Scientist: The starting design is a 94-residue minibinder against an Ada metal-binding domain-containing protein from Alphaproteobacteria.

The target sequence is MTKFEPQIISPDAAAEAPPTERDPRWQAVVARDRNADGQFVYAVRTTGVFCRPSCPARLAKPQNVALFDTVALAEAAGFRPCLRCHPKGRSPPRPMPS

The starting binder is HLAEYYAMFERMMYMSEEDWREYVRREIRREIRRLRLSARRVAQDFIHFLYDVIPYFRDNGLISEELYERLLRKLDIALDVAEDIVEEEEEAAQ

Backbone model:
Amino acid sequence: MTKFEPQIISPDAAAEAPPTERDPRWQAVVARDRNADGQFVYAVRTTGVFCRPSCPARLAKPQNVALFDTVALAEAAGFRPCLRCHPKGRSPPRPMPS
Amino acid sequence: HLAEYYAMFERMMYMSEEDWREYVRREIRREIRRLRLSARRVAQDFIHFLYDVIPYFRDNGLISEELYERLLRKLDIALDVAEDIVEEEEEAAQ
Repeated sequence: MTKFEPQIISPDAAAEAPPTERDPRWQAVVARDRNADGQFVYAVRTTGVFCRPSCPARLAKPQNVALFDTVALAEAAGFRPCLRCHPKGRSPPRPMPS
Repeated sequence: HLAEYYAMFERMMYMSEEDWREYVRREIRREIRRLRLSARRVAQDFIHFLYDVIPYFRDNGLISEELYERLLRKLDIALDVAEDIVEEEEEAAQ
């Protein structure tokens, strides 16, 4: 006979990455919330471009969107920065022309 | 390949938005058939090519800011068309 002490356990369910449409960051994109700008970027797999949350472009379907906490992660995944919303910020040419 | 940049610049600059939309649609569809690549890959490659062309002209001082904004408007249209084509092609594959 094996003895054990009973335990009252309330384990949290193991968290999986939520689908895009349930991600709170996606709600900010749908609202084009400027307060979310700089906190994350979203990438559109169909075009290969990533944008800031407030980008005025046509809203992509959530199944075609990937969310990244940083620009570096989006670039590592092969996406290019949107030329309209400048998710990396505007970086004028650093050197003066010679 | 510089000739290709100038040819695309002329299309973006001088086509009406309606003609440009149809050109982009036809070109992406043609390349899907020719290359036998996924619609997503072809659309991404087309869009990324425009992302090479547009900054080339601005960064080399070849166009005014006004003309640059005109190119960006044509890019916005191409993004919309690319998403539409990918959706259409993937639905047709069901």

How does it sit?

Colleague: Helices 3 and 4 lie against a surface made mostly of loops. Binder Y51, I54, P55, L72 and L75 gather around target L83, while acidic side chains pair with target R58, K61, R80 and R84. Every structure and outcome here is computed, not measured.

Scientist: Take R40E/Q44F/D84L. Binder R40 hydrogen-bonds to target N64, Q44 to the backbone of target R45, and D84 pairs with target R58. Is this candidate expected to bind less well than the starting design?

Colleague: Yes, weaker binding is predicted, so the start remains the incumbent, our best so far. No reliable pose emerges. Phenylalanine and leucine cannot replace those polar bonds, which may matter, but the three effects are inseparable.

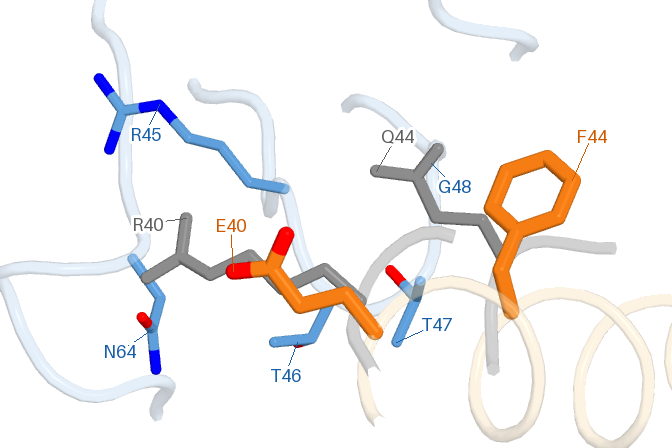
Binder Q44F and R40E near target R45, T46 and N64, with old side chains gray, new ones orange and target residues blue. Only one of the repeated predictions is pictured each time, with dashes for its possible hydrogen bonds; the text counts only contacts that most of the models share.

Scientist: Binder R73 grazes target R84, and E87 forms a salt bridge with target K61. Should R73L/E87K go into affinity maturation?

Colleague: No, it seems to undermine predicted binding, and its placement is uncertain. A lysine facing target K61 could be repelled, though R73L may contribute.

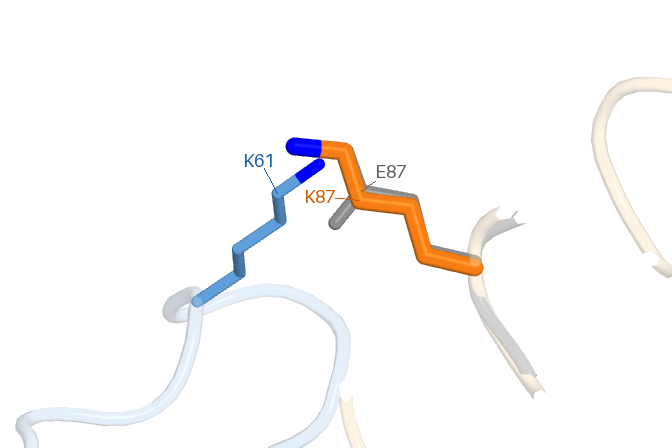
Binder E87K beside target K61, overlaid on the earlier pose.

Scientist: Consider R40L/E69A/L75M. Binder R40 bonds to target N64, E69 pairs with target R84, and L75 rests on target L83. Does this weaken or strengthen predicted binding?

Colleague: Neither; the prediction is steady, and the incumbent stays. L40 lies against target R45 and T46, M75 keeps the L83 contact, and A69 has no lasting partner. Binder E90 gains a salt bridge with target R45, perhaps offsetting the lost one.

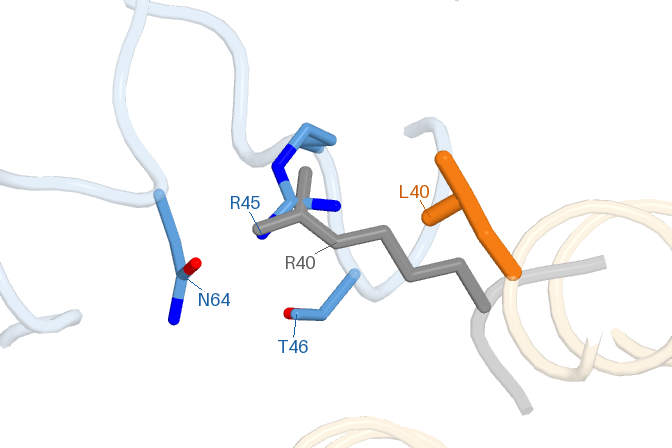
Binder R40L with target R45, T46 and N64.

Scientist: Binder A43 just brushes target T46, while E87 pairs with target K61. If A43D/E87M were built, would it beat the incumbent?

Colleague: Probably not; it is predicted to fall far short, with no dependable pose. Aspartate may fit badly where a small methyl group sat, and methionine removes a polar tip at 87. Either could be responsible.

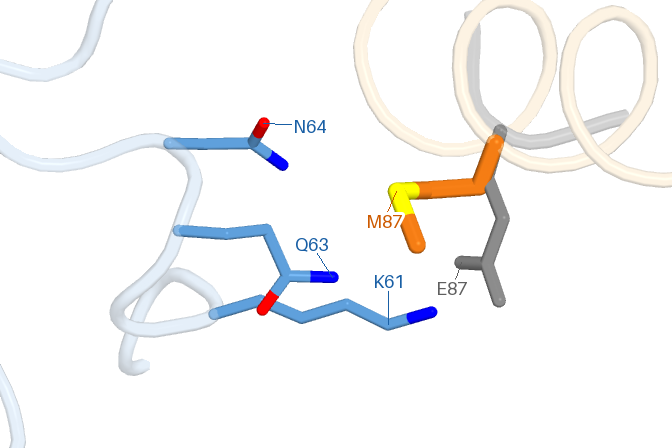
Binder E87M near target K61, Q63 and N64, overlaid on the earlier pose.

Scientist: E87D alone shortens the binder's partner for target K61. Is poorer binding expected?

Colleague: No, comparable binding is predicted, so E87 stays. Aspartate still forms the salt bridge, suggesting that exact reach matters little here. Binder R40 also comes near the like-charged target R45.

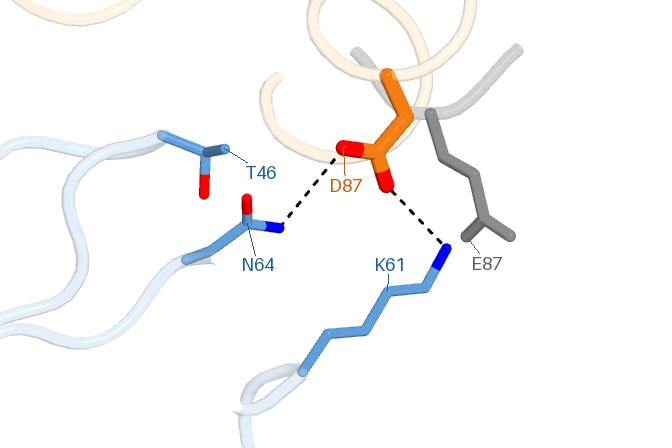
Binder E87D with target T46, K61 and N64.

Scientist: Does Q44K/D80S/E87K belong in affinity maturation? Binder Q44 bonds to the target R45 backbone and lies on G48, D80 skims target R58, and E87 pairs with target K61.

Colleague: No, predicted binding suffers badly, and the model cannot place it convincingly. Adding two lysines and removing two acids plausibly clashes with such a positive surface.

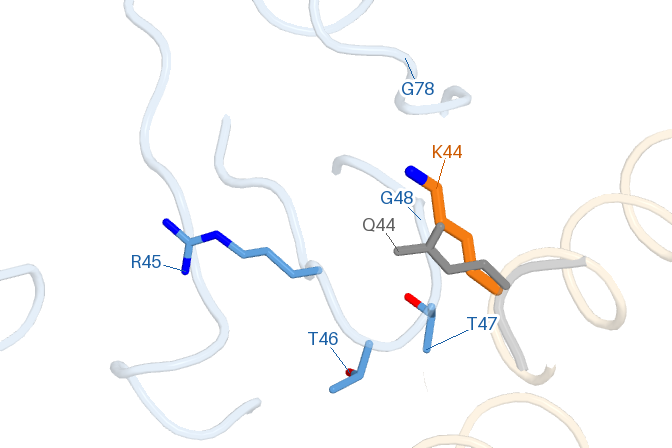
Binder Q44K near target R45, T47 and G48, overlaid on the earlier pose.

Scientist: D76E/D80E lengthens two acids on helix 4. Binder D76 packs and pairs with target R84, and D80 hardly reaches target R58. Is predicted binding weaker or stronger?

Colleague: Stronger, by prediction, and this becomes the incumbent. E76 keeps both interactions with R84, while E80 lies against target R58 and makes a backbone hydrogen bond with it. Binder H48 gains a bond to target R80, although E69 loses its salt bridge. The extra methylene probably helps an acid lie along an arginine, but neither substitution is isolated.

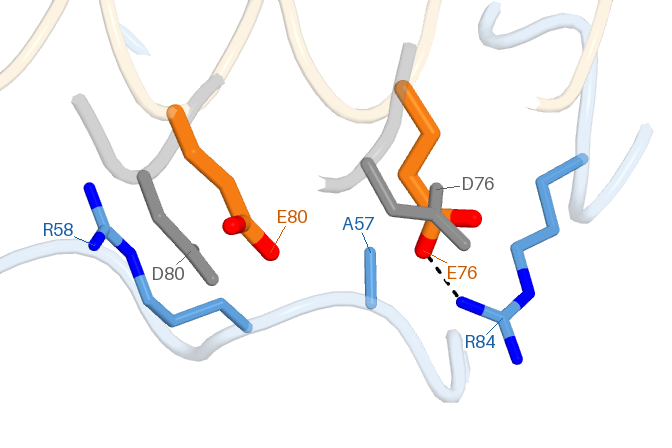
Binder D76E and D80E with target A57, R58 and R84.

Scientist: In that design, binder D59 only grazes target R94, and L75 only grazes target L83. Would D59Y/L75Y, once built, come out ahead?

Colleague: Probably not; it is expected to fall short. Y59 rests on target P93, and Y75 packs against target L83 and bonds to its backbone. But the pose shifts: binder H48 loses its bond to target R80, and Y51 trades target C82 for R80 and P81. That rearrangement may cost more than the new contacts return.

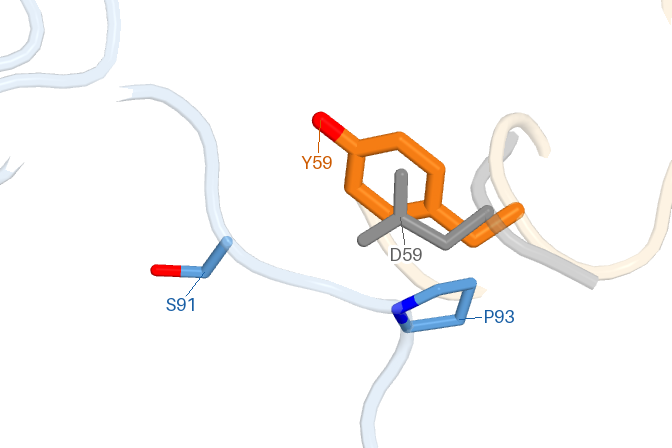
Binder D59Y near target S91 and P93, with the old binder overlaid on the new pose.

Scientist: P55K/E76D/E80D restores both aspartates, where the glutamates lie on target R84 and R58, and replaces binder P55, which touches target L83. Is it expected to bind less well than the incumbent?

Colleague: Yes, much weaker binding is predicted. Both aspartates form salt bridges, but K55 finds no stable contact. Undoing the earlier gain probably explains part, and replacing a compact nonpolar ring beside L83 with a charge may add to it.

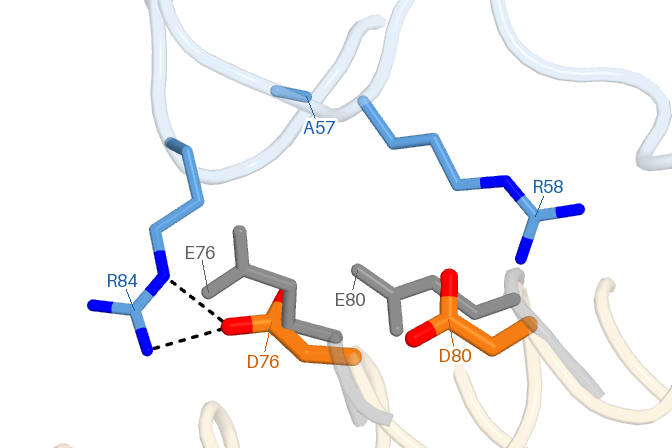
Binder E80D and E76D with target A57, R58 and R84.

Scientist: Should Y51E/L62M/L75Y go forward? Binder Y51 sits on target V49, C82 and L83, loop residue L62 has no steady target contact, and L75 brushes target L83.

Colleague: Yes, it seems to boost predicted binding greatly, making it the new incumbent. E51 forms a salt bridge with target R80 and packs on R80 and L83. Y75 again packs on L83 and bonds to its backbone, while M62 stays off the interface. Binder I54, E69 and L72 regain contacts around target L83 and R84, though H48 loses its hydrogen bonds. Since Y75 also appears in a lower-ranked candidate, its value may depend on its companions.

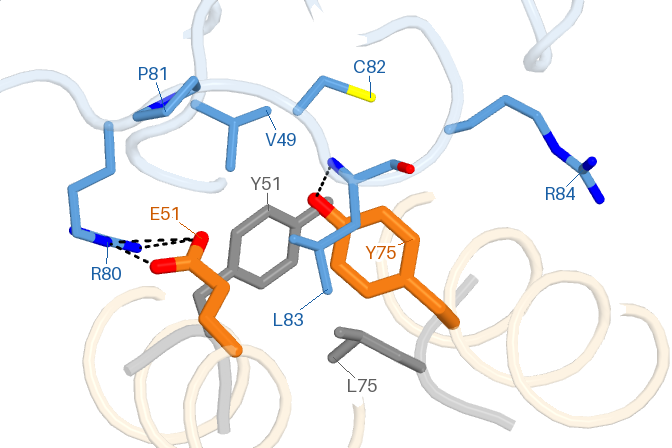
Binder Y51E and L75Y with target V49, R80, C82, L83 and R84.

Scientist: Binder E80 lies against target R58, with a backbone hydrogen bond. Does E80Y weaken or strengthen modelled binding?

Colleague: It weakens it in the model, so E80 stays. Tyrosine keeps those contacts and adds a bond to the R58 backbone. However, binder E51 and E69 lose their salt bridges, and L72 leaves target R84. Those distant losses, or the missing negative charge, may outweigh the local gain.

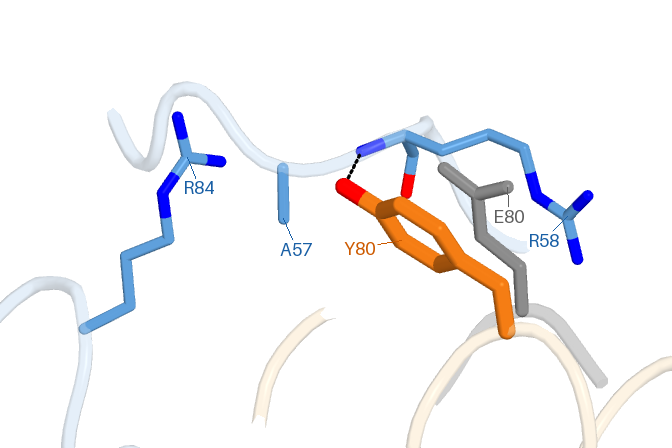
Binder E80Y with target A57, R58 and R84.

Scientist: Binder Y75 holds target L83, while E83 touches target T46 and A60, pairs with target R58 and bonds to the target K61 backbone. Would a Y75M/E83Y variant beat the incumbent?

Colleague: Probably not; it is predicted to trail badly and has no trustworthy pose. Methionine cannot supply tyrosine's hydroxyl bond, and a bulky neutral ring may not suit the acid's well-surrounded site.

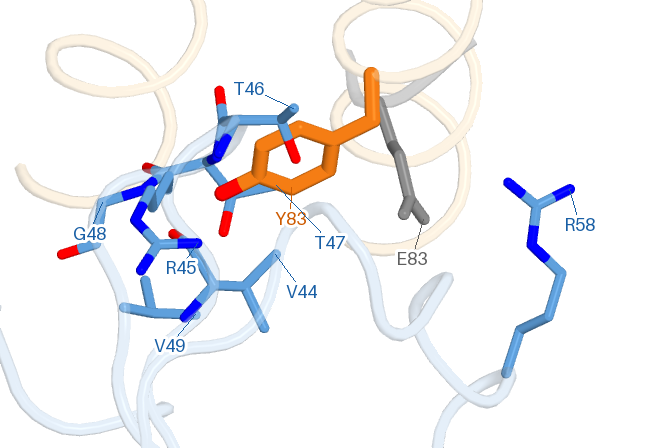
Binder E83Y near target T46, T47 and R58, overlaid on the earlier pose.

Scientist: Now E51Y/D59Y/E76D. Binder E51 pairs with target R80 and touches target L83, D59 rests on target R94, and E76 packs and pairs with target R84. Is weaker binding expected?

Colleague: Yes, it is predicted to be far weaker. Y51 packs on target R80, P81 and L83, Y59 lies on target P95, and D76 keeps only the salt bridge. Binder D52 takes over pairing with R80, but Y75 loses its backbone bond. This fits E51 and Y75 working together, though D59Y is also a suspect, having now appeared in two candidates that fall short.

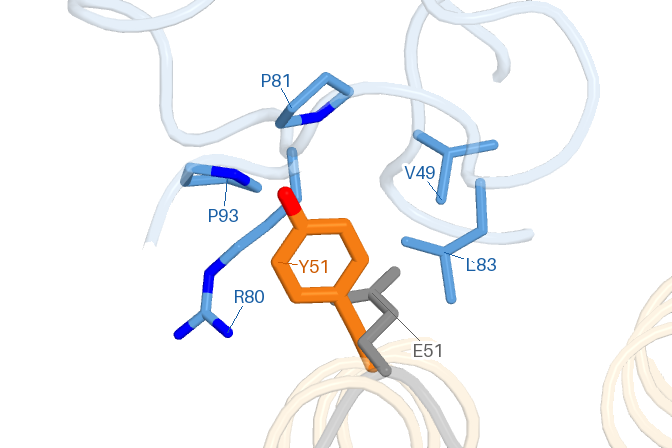
Binder E51Y with target R80, P81 and L83.

Scientist: Should I54L/E76D/V86N enter affinity maturation? Binder I54 touches target L83, E76 engages target R84, and V86 touches target T46.

Colleague: It's optional; predicted binding seems unaffected, and the incumbent stands. L54 and N86 keep the same partners, and D76 retains the salt bridge without the packing. Either acid therefore looks workable at 76, which hints that position 80 matters more in the earlier double lengthening.

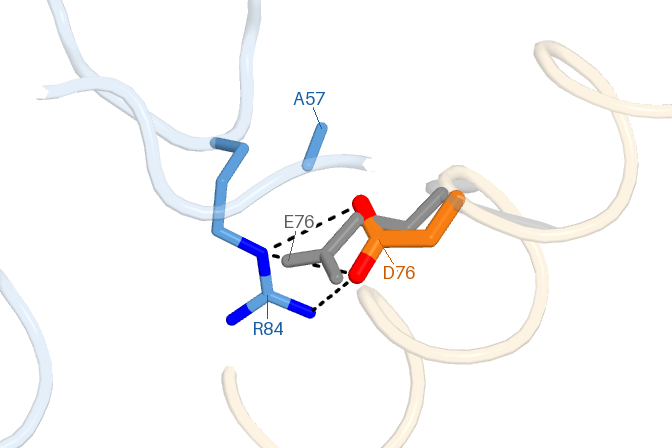
Binder E76D with target A57 and R84.

Scientist: Binder E87 now packs and pairs with target K61 and hydrogen-bonds to target N64. Does E87N weaken or strengthen computed binding?

Colleague: It strengthens predicted binding and becomes the incumbent. N87 keeps only the N64 bond, and binder E83 loses its salt bridge with target R58. The contacts don't explain the gain, but the K61 salt bridge appears dispensable.

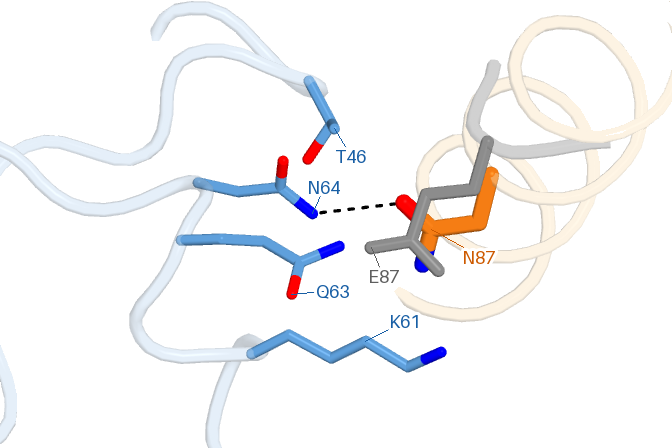
Binder E87N with target T46, K61 and N64.

Scientist: Binder R40 rests on target R45, E69 pairs with target R84, and Y75 packs and bonds with target L83. If R40Q/E69R/Y75G were built, would it win?

Colleague: Probably not; it is expected to fall far behind, without a credible pose. Glycine removes the ring and may loosen the helix, while arginine at 69 could repel target R84. Their shares are unknown.

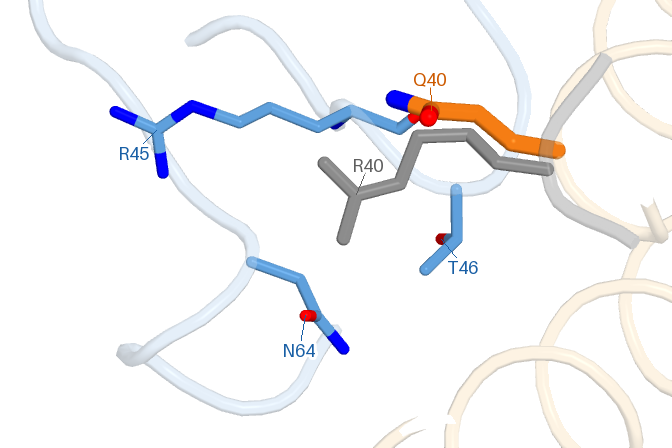
Binder R40Q near target R45, T46 and N64, overlaid on the earlier pose.

Scientist: Which design comes out best overall?

Colleague: The one carrying Y51E/L62M/L75Y/D76E/D80E/E87N. It is predicted to bind far better than the start, with a confidently modelled interface.

Its sequence is HLAEYYAMFERMMYMSEEDWREYVRREIRREIRRLRLSARRVAQDFIHFLEDVIPYFRDNGMISEELYERLLRKYEIALEVAEDIVNEEEEAAQ

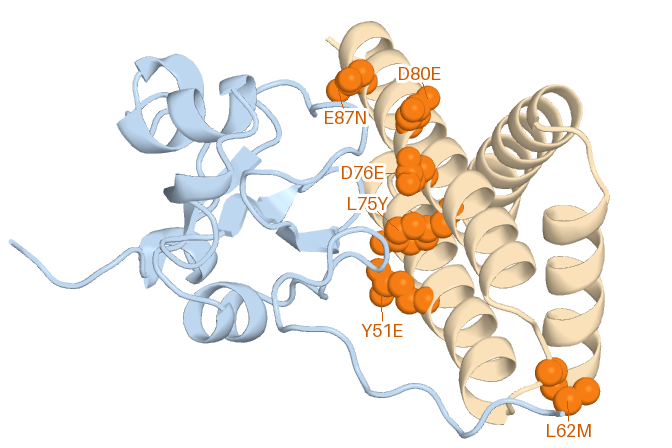
The whole final complex, with the target pale blue, the binder pale orange and side chains differing from the start as orange spheres.

Scientist: So what does this target want from a binder?

Colleague: The predictions favor nonpolar packing around target L83, from binder I54, P55 and L72, with Y75 also bonding to its backbone. They favor that tyrosine together with E51, which lies against target R80, although its salt bridge is absent from the final model.

Around that core they favor acids facing arginines: binder E69 and either acid at 76 for target R84, and E80 and D84 for target R58. Binder Q44 bonds to the target R45 backbone, E83 to the target K61 backbone, and a neutral asparagine at 87 to target N64, while L79 covers target T47 and V49.

They disfavor tyrosine at 80 and, less certainly because the substitutions come in groups, new positive charges at 44, 55, 69 or 87, aromatic rings at 44, 59 or 83, and stripping the side chain from 75.